# Fitting a minibinder to a helical face of ATP synthase subunit delta

A binder for this site has to cover aromatic and aliphatic side chains while accommodating the arginines and glutamines around them, all on a surface built from helices. The target is ATP synthase subunit delta from Bacteroidota, possibly just one domain of it.

Target sequence: MKGHRAAVRYAKSFMQIAKEKSLLDELKADVEGILNAIRESEELSNFLNSPLIKIDKKKVILDKIFKSKINDLSLRFIMQIADQKREGLLEVICEEFIRQYNIEHNIAKVHLSTATKLNDAQRKEVLNFIDKNYDFKSVNLVETVDEDLIGGLILRIEDKQIDGSIKRKLQDIKQELIHA

The starting minibinder, 76 residues long: MRDPTEDERDEGRAAAIAFVLRNPDLEAEITEAPSPPGELVLYFYARLSADPSDRYLLRYDARTGELVPIEHLRGR

Backbone model:
């Protein structure tokens, strides 16, 4: 991916600054908000990627969108990226920041797809399975219901290698959930 | 030796931005300074105030990823 190394460095640098200033939680929230705004607005995404809009105009619009919504340091970060003509990387920079944050804080993002919505007991059983088999500090469980799903459940654990013994244990819990 | 790649130049700019952000309350502008050809070293000016002659010269080593201020220019 073109510019990925730069995005990694931008994200690393911003996280280091956030930690130095004791603003890590606030700036992470800003990064998540910026990322969501880009993903939810094709207009914003096209605007960021347009080579036809002059930098001064881009900065005025970015200020109008974000100034009242994010920390001044986050806004300065965006503006510096734009001054270097790298605003097209902003989505990837935000994604990389969150990825680095999750790795550093040992947060597992786990996607769970099931044919029917889990009840609380079933959800607790899945979380207990993850806790027993992995050394995560916390788990962000993202549940999706897919009624077309054959076999009852799919569990995906991002940024983690799954060995053979874990695959076998997943099949066991999958069978338990089907019988519920 | 070789000239830095565009990726390495991007990494250098990102490092220079980090230097600028650590020094708040200033209108900071980063521009690329002349760099010797055939070396994996990039130089940047970082203006930290409204006075364009009040700036840092930054040296980025693309081999190590380190950026350091090497001179604080005042009135020059």
């Amino acid at each position: 991916m073109k510019g990925h190394r730069a995005a990694v460095r931008y994200a690393k640098s911003f996280m280091q600054i956030a930690k130095e200033k004791s603003l890590l939680d606030e700036l992470k929230a800003d990064v998540e908000g910026i990322l969501n705004a880009i993903r939810e607005s094709e207009e914003l995404s096209n605007f960021l990627n347009s080579p036809l809009i002059k930098i001064d105009k881009k900065k005025v619009i970015l200020d109008k969108i974000f100034k009242s919504k994010i920390n001044d340091l986050s806004l300065r970060f965006i503006m510096q990226i734009a001054d270097q003509k790298r605003e097209g990387l902003l989505e990837v920079i935000c994604e990389e920041f969150i990825r680095q944050y999750n790795i550093e804080h040992n947060i597992a993002k786990v996607h769970l797809s099931t044919a029917t919505k889990l009840n609380d007991a079933q959800r607790k059983e899945v979380l207990n399975f993850i806790d027993k088999n992995y050394d995560f500090k916390s788990v962000n469980l993202v549940e999706t219901v897919d009624e077309d799903l054959i076999g009852g459940l799919i569990l995906r654990i991002e940024d983690k290698q799954i060995d053979g013994s874990i695959k076998r244990k997943l099949q066991d819990i999958k069978q338990e959930l089907i019988h519920a | 030796m070789r000239d830095p790649t565009e990726d390495e130049r991007d990494e250098g700019r990102a490092a220079a931005i980090a230097f600028v952000l650590r020094n708040p309350d200033l209108e900071a502008e980063i521009t690329e300074a002349p760099s010797p050809p055939g070396e994996l070293v990039l130089y940047f000016y970082a203006r930290l105030s409204a006075d364009p002659s009040d700036r840092y010269l930054l040296r980025y080593d693309a081999r190590t990823g380190e950026l350091v201020p090497i001179e604080h220019l005042r009135g020059r």

Every structure and effect described here comes from computational prediction, and none has been confirmed by experiment.

The binder lays its first helix across the site, while the backbone of its first strand hydrogen-bonds to target Q80 and Q84. Each candidate is made from the best design so far, the incumbent.

## The far end of the helix and its loop

The first candidate is R22->Y. Binder R22 rests against target I17 and forms a salt bridge with target E20. Swap in tyrosine and the design ends up a weaker predicted binder. The ring touches E20 but cannot pair with its charge, and both the I17 contact and the backbone hydrogen bond from binder A28 to target Q80 disappear. The lost ion pair is a plausible cause.

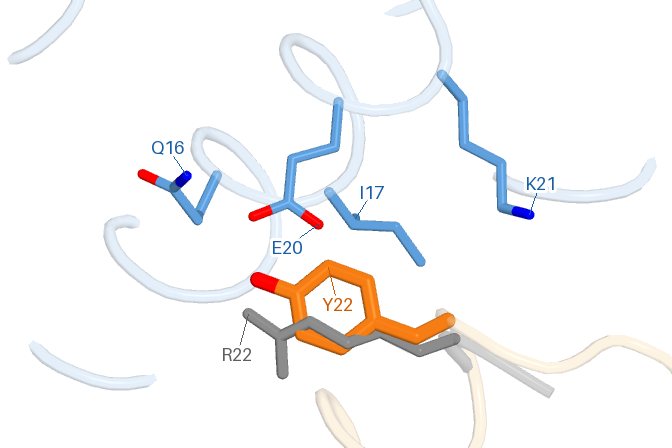
R22->Y beside target I17, E20 and K21, with the old side chain in gray, the new one in orange and target residues in blue. Here and below, any dashes link polar atoms that lie close in one sampled model; the description keeps to bonds found in a majority of the models.

In E8->M/L26->A, the binder's helical E8 has no steady partner, and its loop residue L26 only grazes target R76. Upon these edits, the complex is predicted to form about as readily. M8 finds no partner either, A26 still grazes R76, and the backbone of binder N23 gains a hydrogen bond to that arginine. Neither original side chain seems to contribute much. The edits are dropped, as happens with any tie.

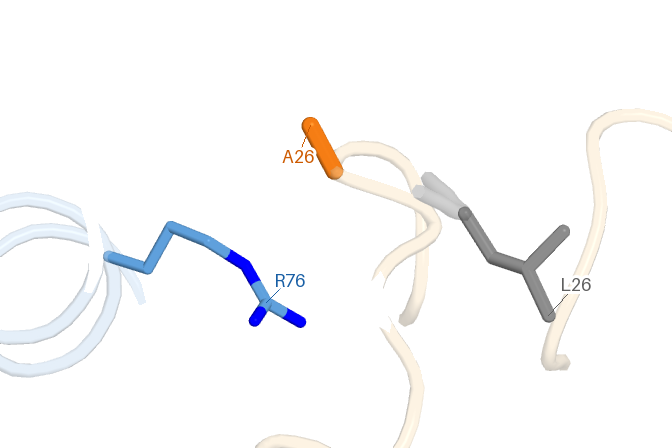
L26->A near target R76, with the old binder laid onto the new pose.

L21->D changes a binder leucine that nestles among target I17, L73, R76 and F77. The predicted binding outcome, against the incumbent, is a large loss. No reliable pose emerges, so there are no new contacts to read. Most likely a short carboxylate is costly to strip of water in such a greasy patch.

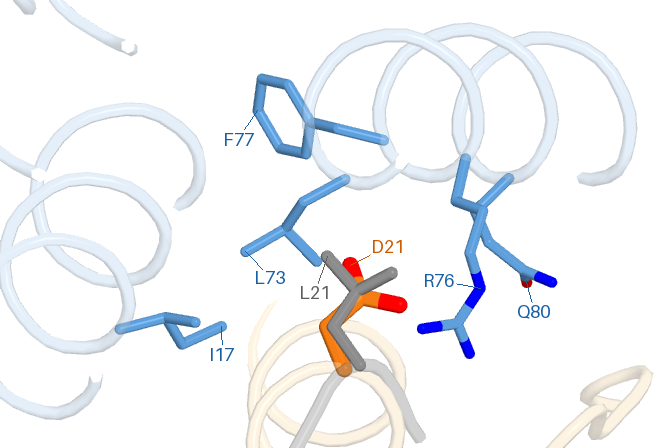
L21->D laid onto the incumbent's pose, among target I17, L73, R76 and F77.

## Along the helix, from target R5 to R76

Binder E11 lies against target R5 and forms a salt bridge with it. E11->K, compared with the incumbent, is predicted to reduce affinity sharply. The binder can no longer be placed with confidence. Reversing the charge presumably turns attraction into repulsion beside target R5 and R9.

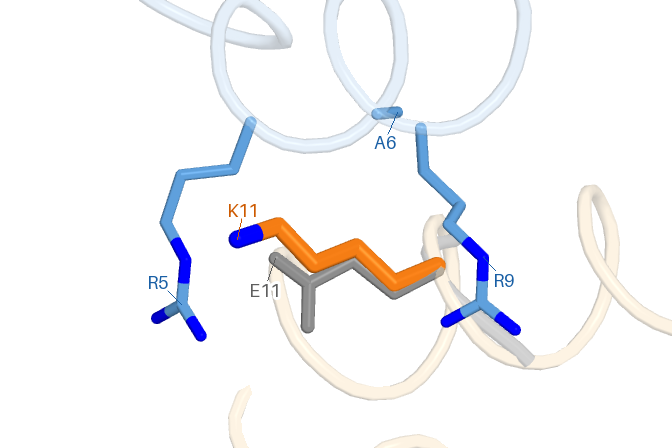
E11->K laid onto the incumbent's pose, near target R5, A6 and R9.

V20->D alters a binder helix residue that just brushes target R76 and Q80. Swap in aspartate and the design is expected to bind much like the incumbent. D20 makes a salt bridge to R76 and a hydrogen bond to Q80, but at the rim such bonds may only repay the lost interactions with water. Valine stays.

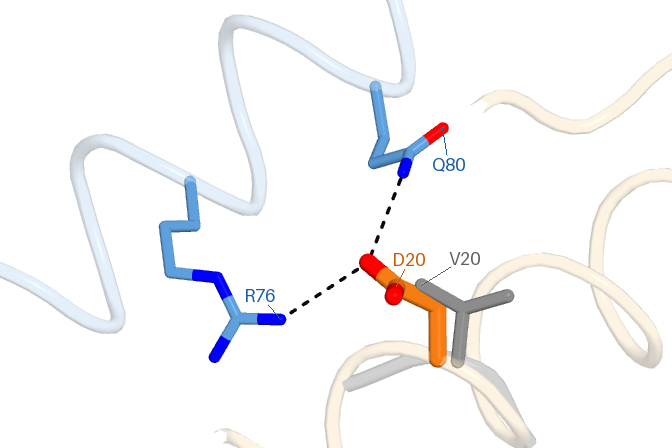
V20->D with target R76 and Q80.

L21->F/P24->G changes the leucine in the hydrophobic patch along with a binder loop proline that skims target K21 and R76. With both edits, the modelled complex forms about as readily. F21 keeps the leucine's partners and adds target Q80, while G24 has no steady contact. Binder I17 and L26 now lean on target F77 and R76 respectively, and binder R22 leaves target I17. The patch appears to accept a larger nonpolar group, but the pair is not kept.

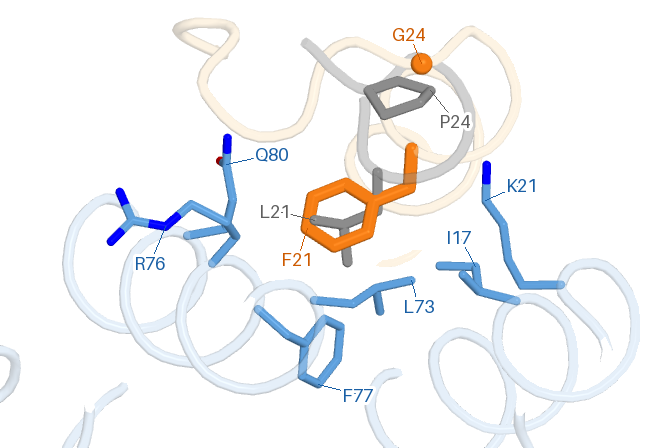
L21->F/P24->G with target I17, K21, L73, R76, F77 and Q80.

D10->S/L21->K replaces the same leucine and also binder D10, which touches target A6 and pairs with target R86. Relative to the incumbent, the computed result for binding is a heavy loss, with no dependable pose. A lysine amid nonpolar residues and next to target R76 looks unfavorable, as does giving up the salt bridge, and the two effects cannot be separated.

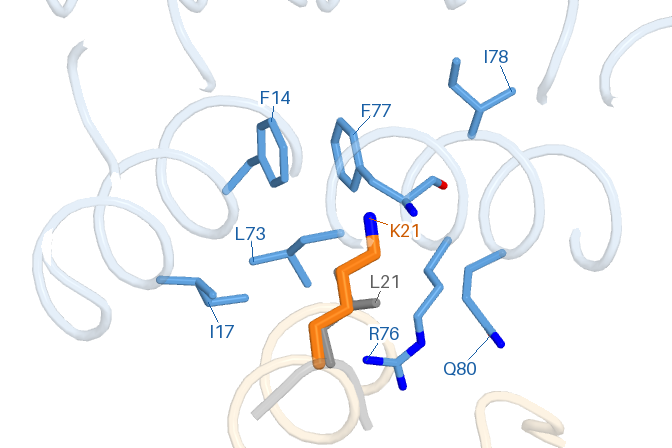
L21->K laid onto the incumbent's pose, among target I17, L73, R76 and F77.

V20->D/L21->A combines the binder's rim position, near target R76 and Q80, with its neighbor in the hydrophobic patch. This pair is predicted to lower affinity greatly, and the binder finds no convincing placement. Since V20->D alone makes little difference, suspicion falls on the alanine, which is probably too small to cover the patch.

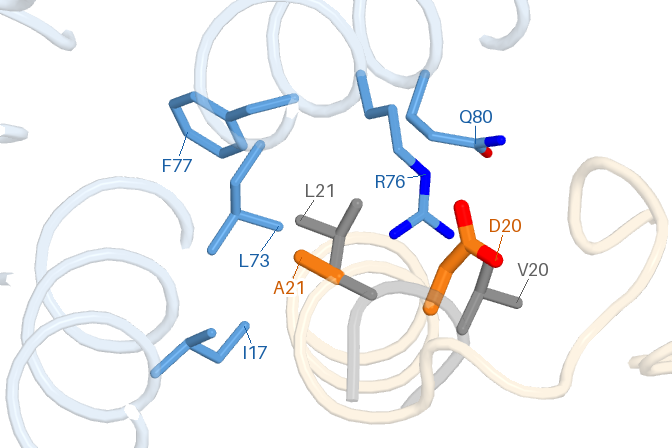
V20->D/L21->A laid onto the incumbent's pose, with target I17, L73, R76, F77 and Q80.

## Around target Y10 and R86

A14->G removes the binder methyl group that sits against target R9 and Y10. Put in glycine and predicted binding ends up about level with the incumbent. That packing goes, but G14 makes a backbone hydrogen bond to target S13, binder I17 reaches target F77, and the backbone of binder N23 bonds to target R76. These adjustments may offset the missing methyl. Alanine stays.

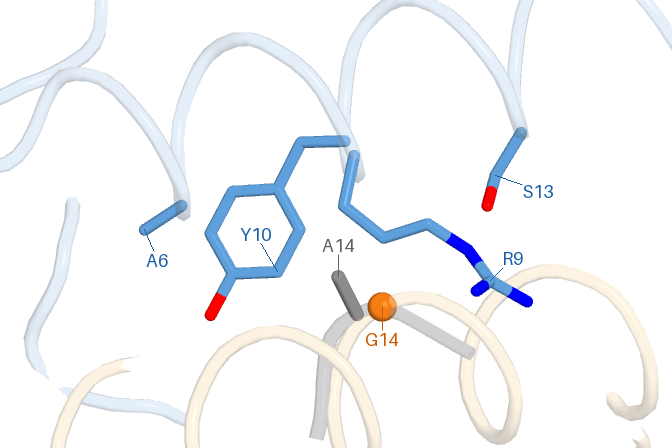
A14->G with target A6, R9, Y10 and S13.

Binder R13 lies on target Q84, close to the like charge of target R86. Upon R13->L, the complex is expected to form about as readily as before. Leucine keeps the Q84 contact, and the backbone of binder L26 gains a hydrogen bond to target R76. Relieving the repulsion is apparently not enough, and the edit is set aside.

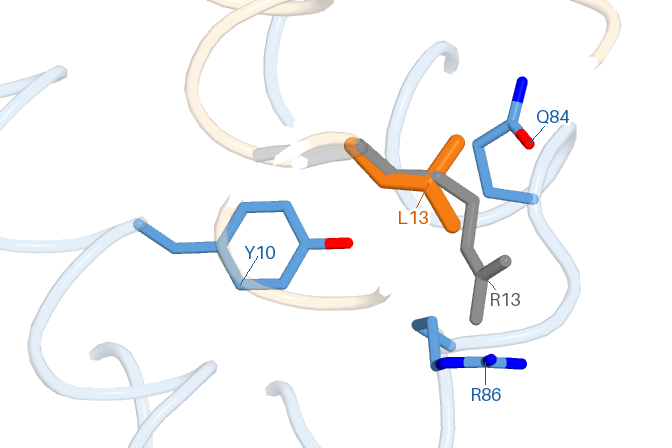
R13->L with target Y10, Q84 and R86.

D10->P/L26->W replaces the binder's partner for target A6 and R86, together with the loop leucine at the edge of target R76. The predicted outcome for binding is a large loss against the incumbent. No trustworthy pose results. Proline removes the charge and may distort the helix, though the bulky tryptophan could also be responsible.

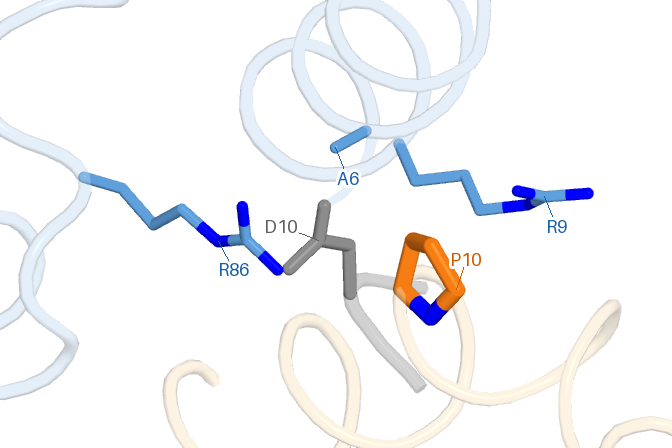
D10->P with target A6, R9 and R86.

## The patch around target L73 and F77

L21->Y returns to the binder leucine held by target I17, L73, R76 and F77. Compared with the incumbent, it is predicted to reduce affinity severely, and the pose is too uncertain to inspect. Phenylalanine is tolerated here, at least alongside P24->G, which points to the hydroxyl: it may lack either room or a hydrogen-bonding partner.

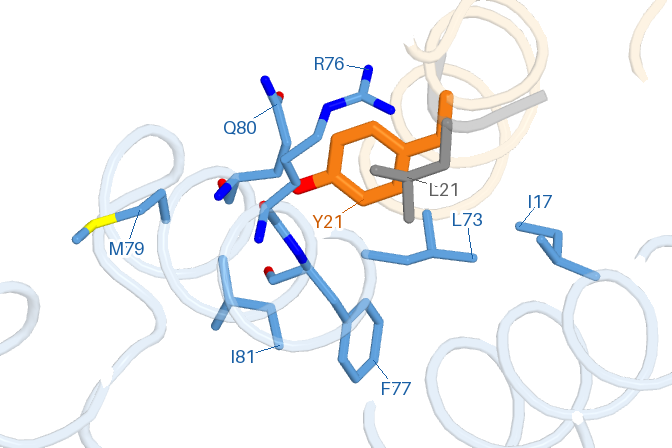
L21->Y laid onto the incumbent's pose, among target I17, L73, R76, F77 and Q80.

## The helix turns facing target R9, Y10 and Q84

In R13->V/P37->A, binder R13 touches target Q84 near R86, while binder P37 sits in a loop with no steady target contact. Swap in both and the design ends up a stronger predicted binder, becoming the new incumbent. V13 contacts target Y10 as well as Q84. Binder D7 gains a salt bridge to target R5, and backbone hydrogen bonds now join binder A14 to target S13 and binder R22 to target K21, while the one from binder G65 to target R9 is lost. Branched valine may fit against Y10 in a way leucine does not, but neither edit is tested alone, so the credit belongs to the pair.

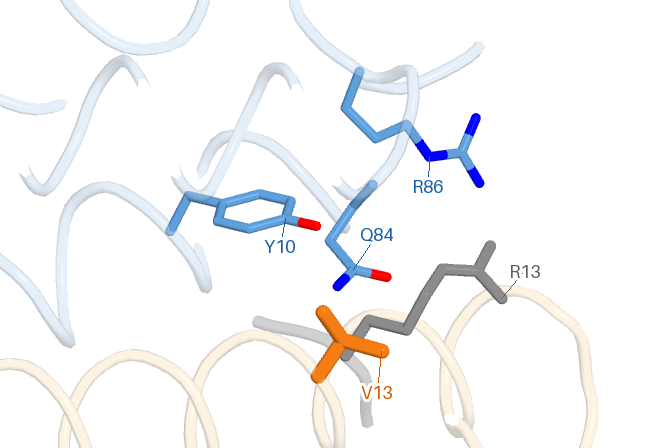
R13->V with target Y10, Q84 and R86.

On this new background, D10->E lengthens the binder acid that touches target A6 and pairs with R86. Upon this edit, the modelled complex forms more readily, and the candidate takes over. E10 keeps both contacts and adds packing and a hydrogen bond with target Y10, although binder A14 loses its bond to target S13. The extra methylene probably gives useful reach without sacrificing the ion pair.

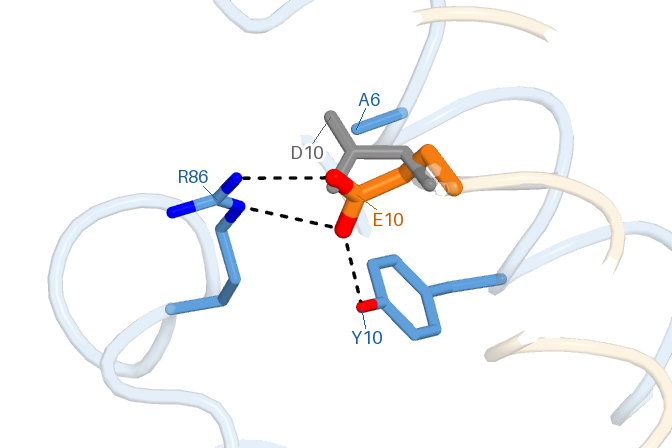
D10->E with target A6, Y10 and R86.

E11->D shortens the next binder acid, which in the current incumbent lies against target R9 and forms a salt bridge with it. With that incumbent as the comparison, the predicted binding outcome is a loss, so glutamate stays. D11 makes the same kinds of contact with R9, leaving the drop unexplained. Poorer geometry or aspartate's lower helix propensity could contribute.

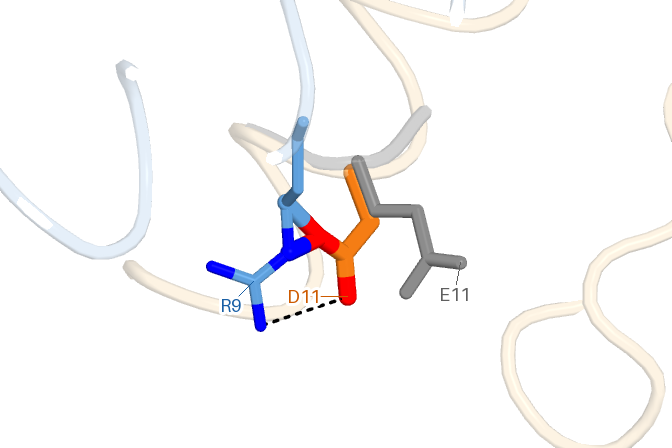
E11->D with target R9.

Binder A14 still rests on target R9 and Y10. A14->V, compared with the incumbent, is predicted to enhance affinity and is kept. Valine has the same partners. Binder D7 shifts its packing from target R5 to R9 and adds a salt bridge there, binder E27 pairs with target R76, and binder E10 lets go of target Y10. Valine may fill the space more fully, but since glycine cost little on the earlier background, the new ion pairs could matter as much as size.

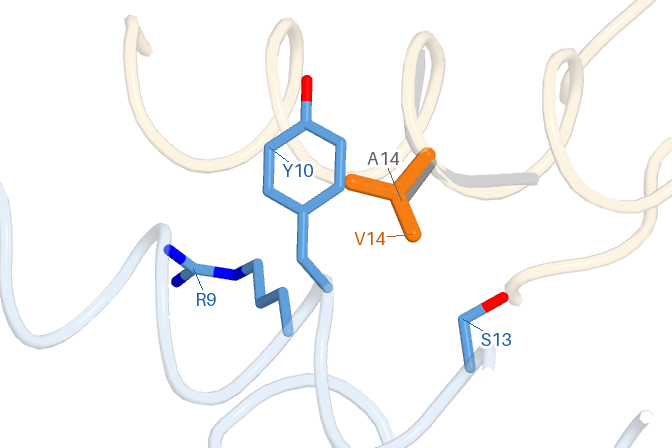
A14->V with target R9, Y10 and S13, the old binder laid onto the new pose.

## The interface as a whole

The best design carries D10->E/R13->V/A14->V/P37->A and is predicted to bind far better than the start, with a confidently modelled interface.

Final sequence: MRDPTEDEREEGVVAAIAFVLRNPDLEAEITEAPSPAGELVLYFYARLSADPSDRYLLRYDARTGELVPIEHLRGR

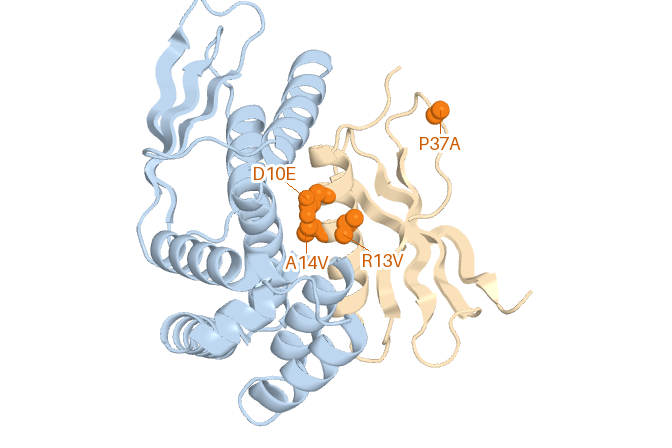
The final complex, with the target in pale blue, the binder in pale orange and side chains that differ from the start as orange spheres.

The predictions favor a helix with acids at one end and a hydrophobic anchor toward the other. Binder D7, E10 and E11 meet target R5, R9 and R86, with glutamate preferred over aspartate at positions 10 and 11. In the middle, compact nonpolar side chains suit the surface around target Y10 and Q84: valine at 14, valine at 13 (tested only with P37->A) and the unchanged binder I17. Position 21 needs a substantial nonpolar group, leucine or apparently phenylalanine, against target I17, L73 and F77. Next to it, binder R22 pairs with target E20, and the following loop and strand supply backbone hydrogen bonds to target R76, Q80 and Q84.

The predictions argue against a charged, very small or hydroxyl-bearing side chain at binder position 21, a positive charge at 11, and trading the arginine at 22 for tyrosine. Removing the acid at 10 also looks risky, though it is only tried alongside other edits. An extra salt bridge at the rim, as at position 20, need not improve predicted binding.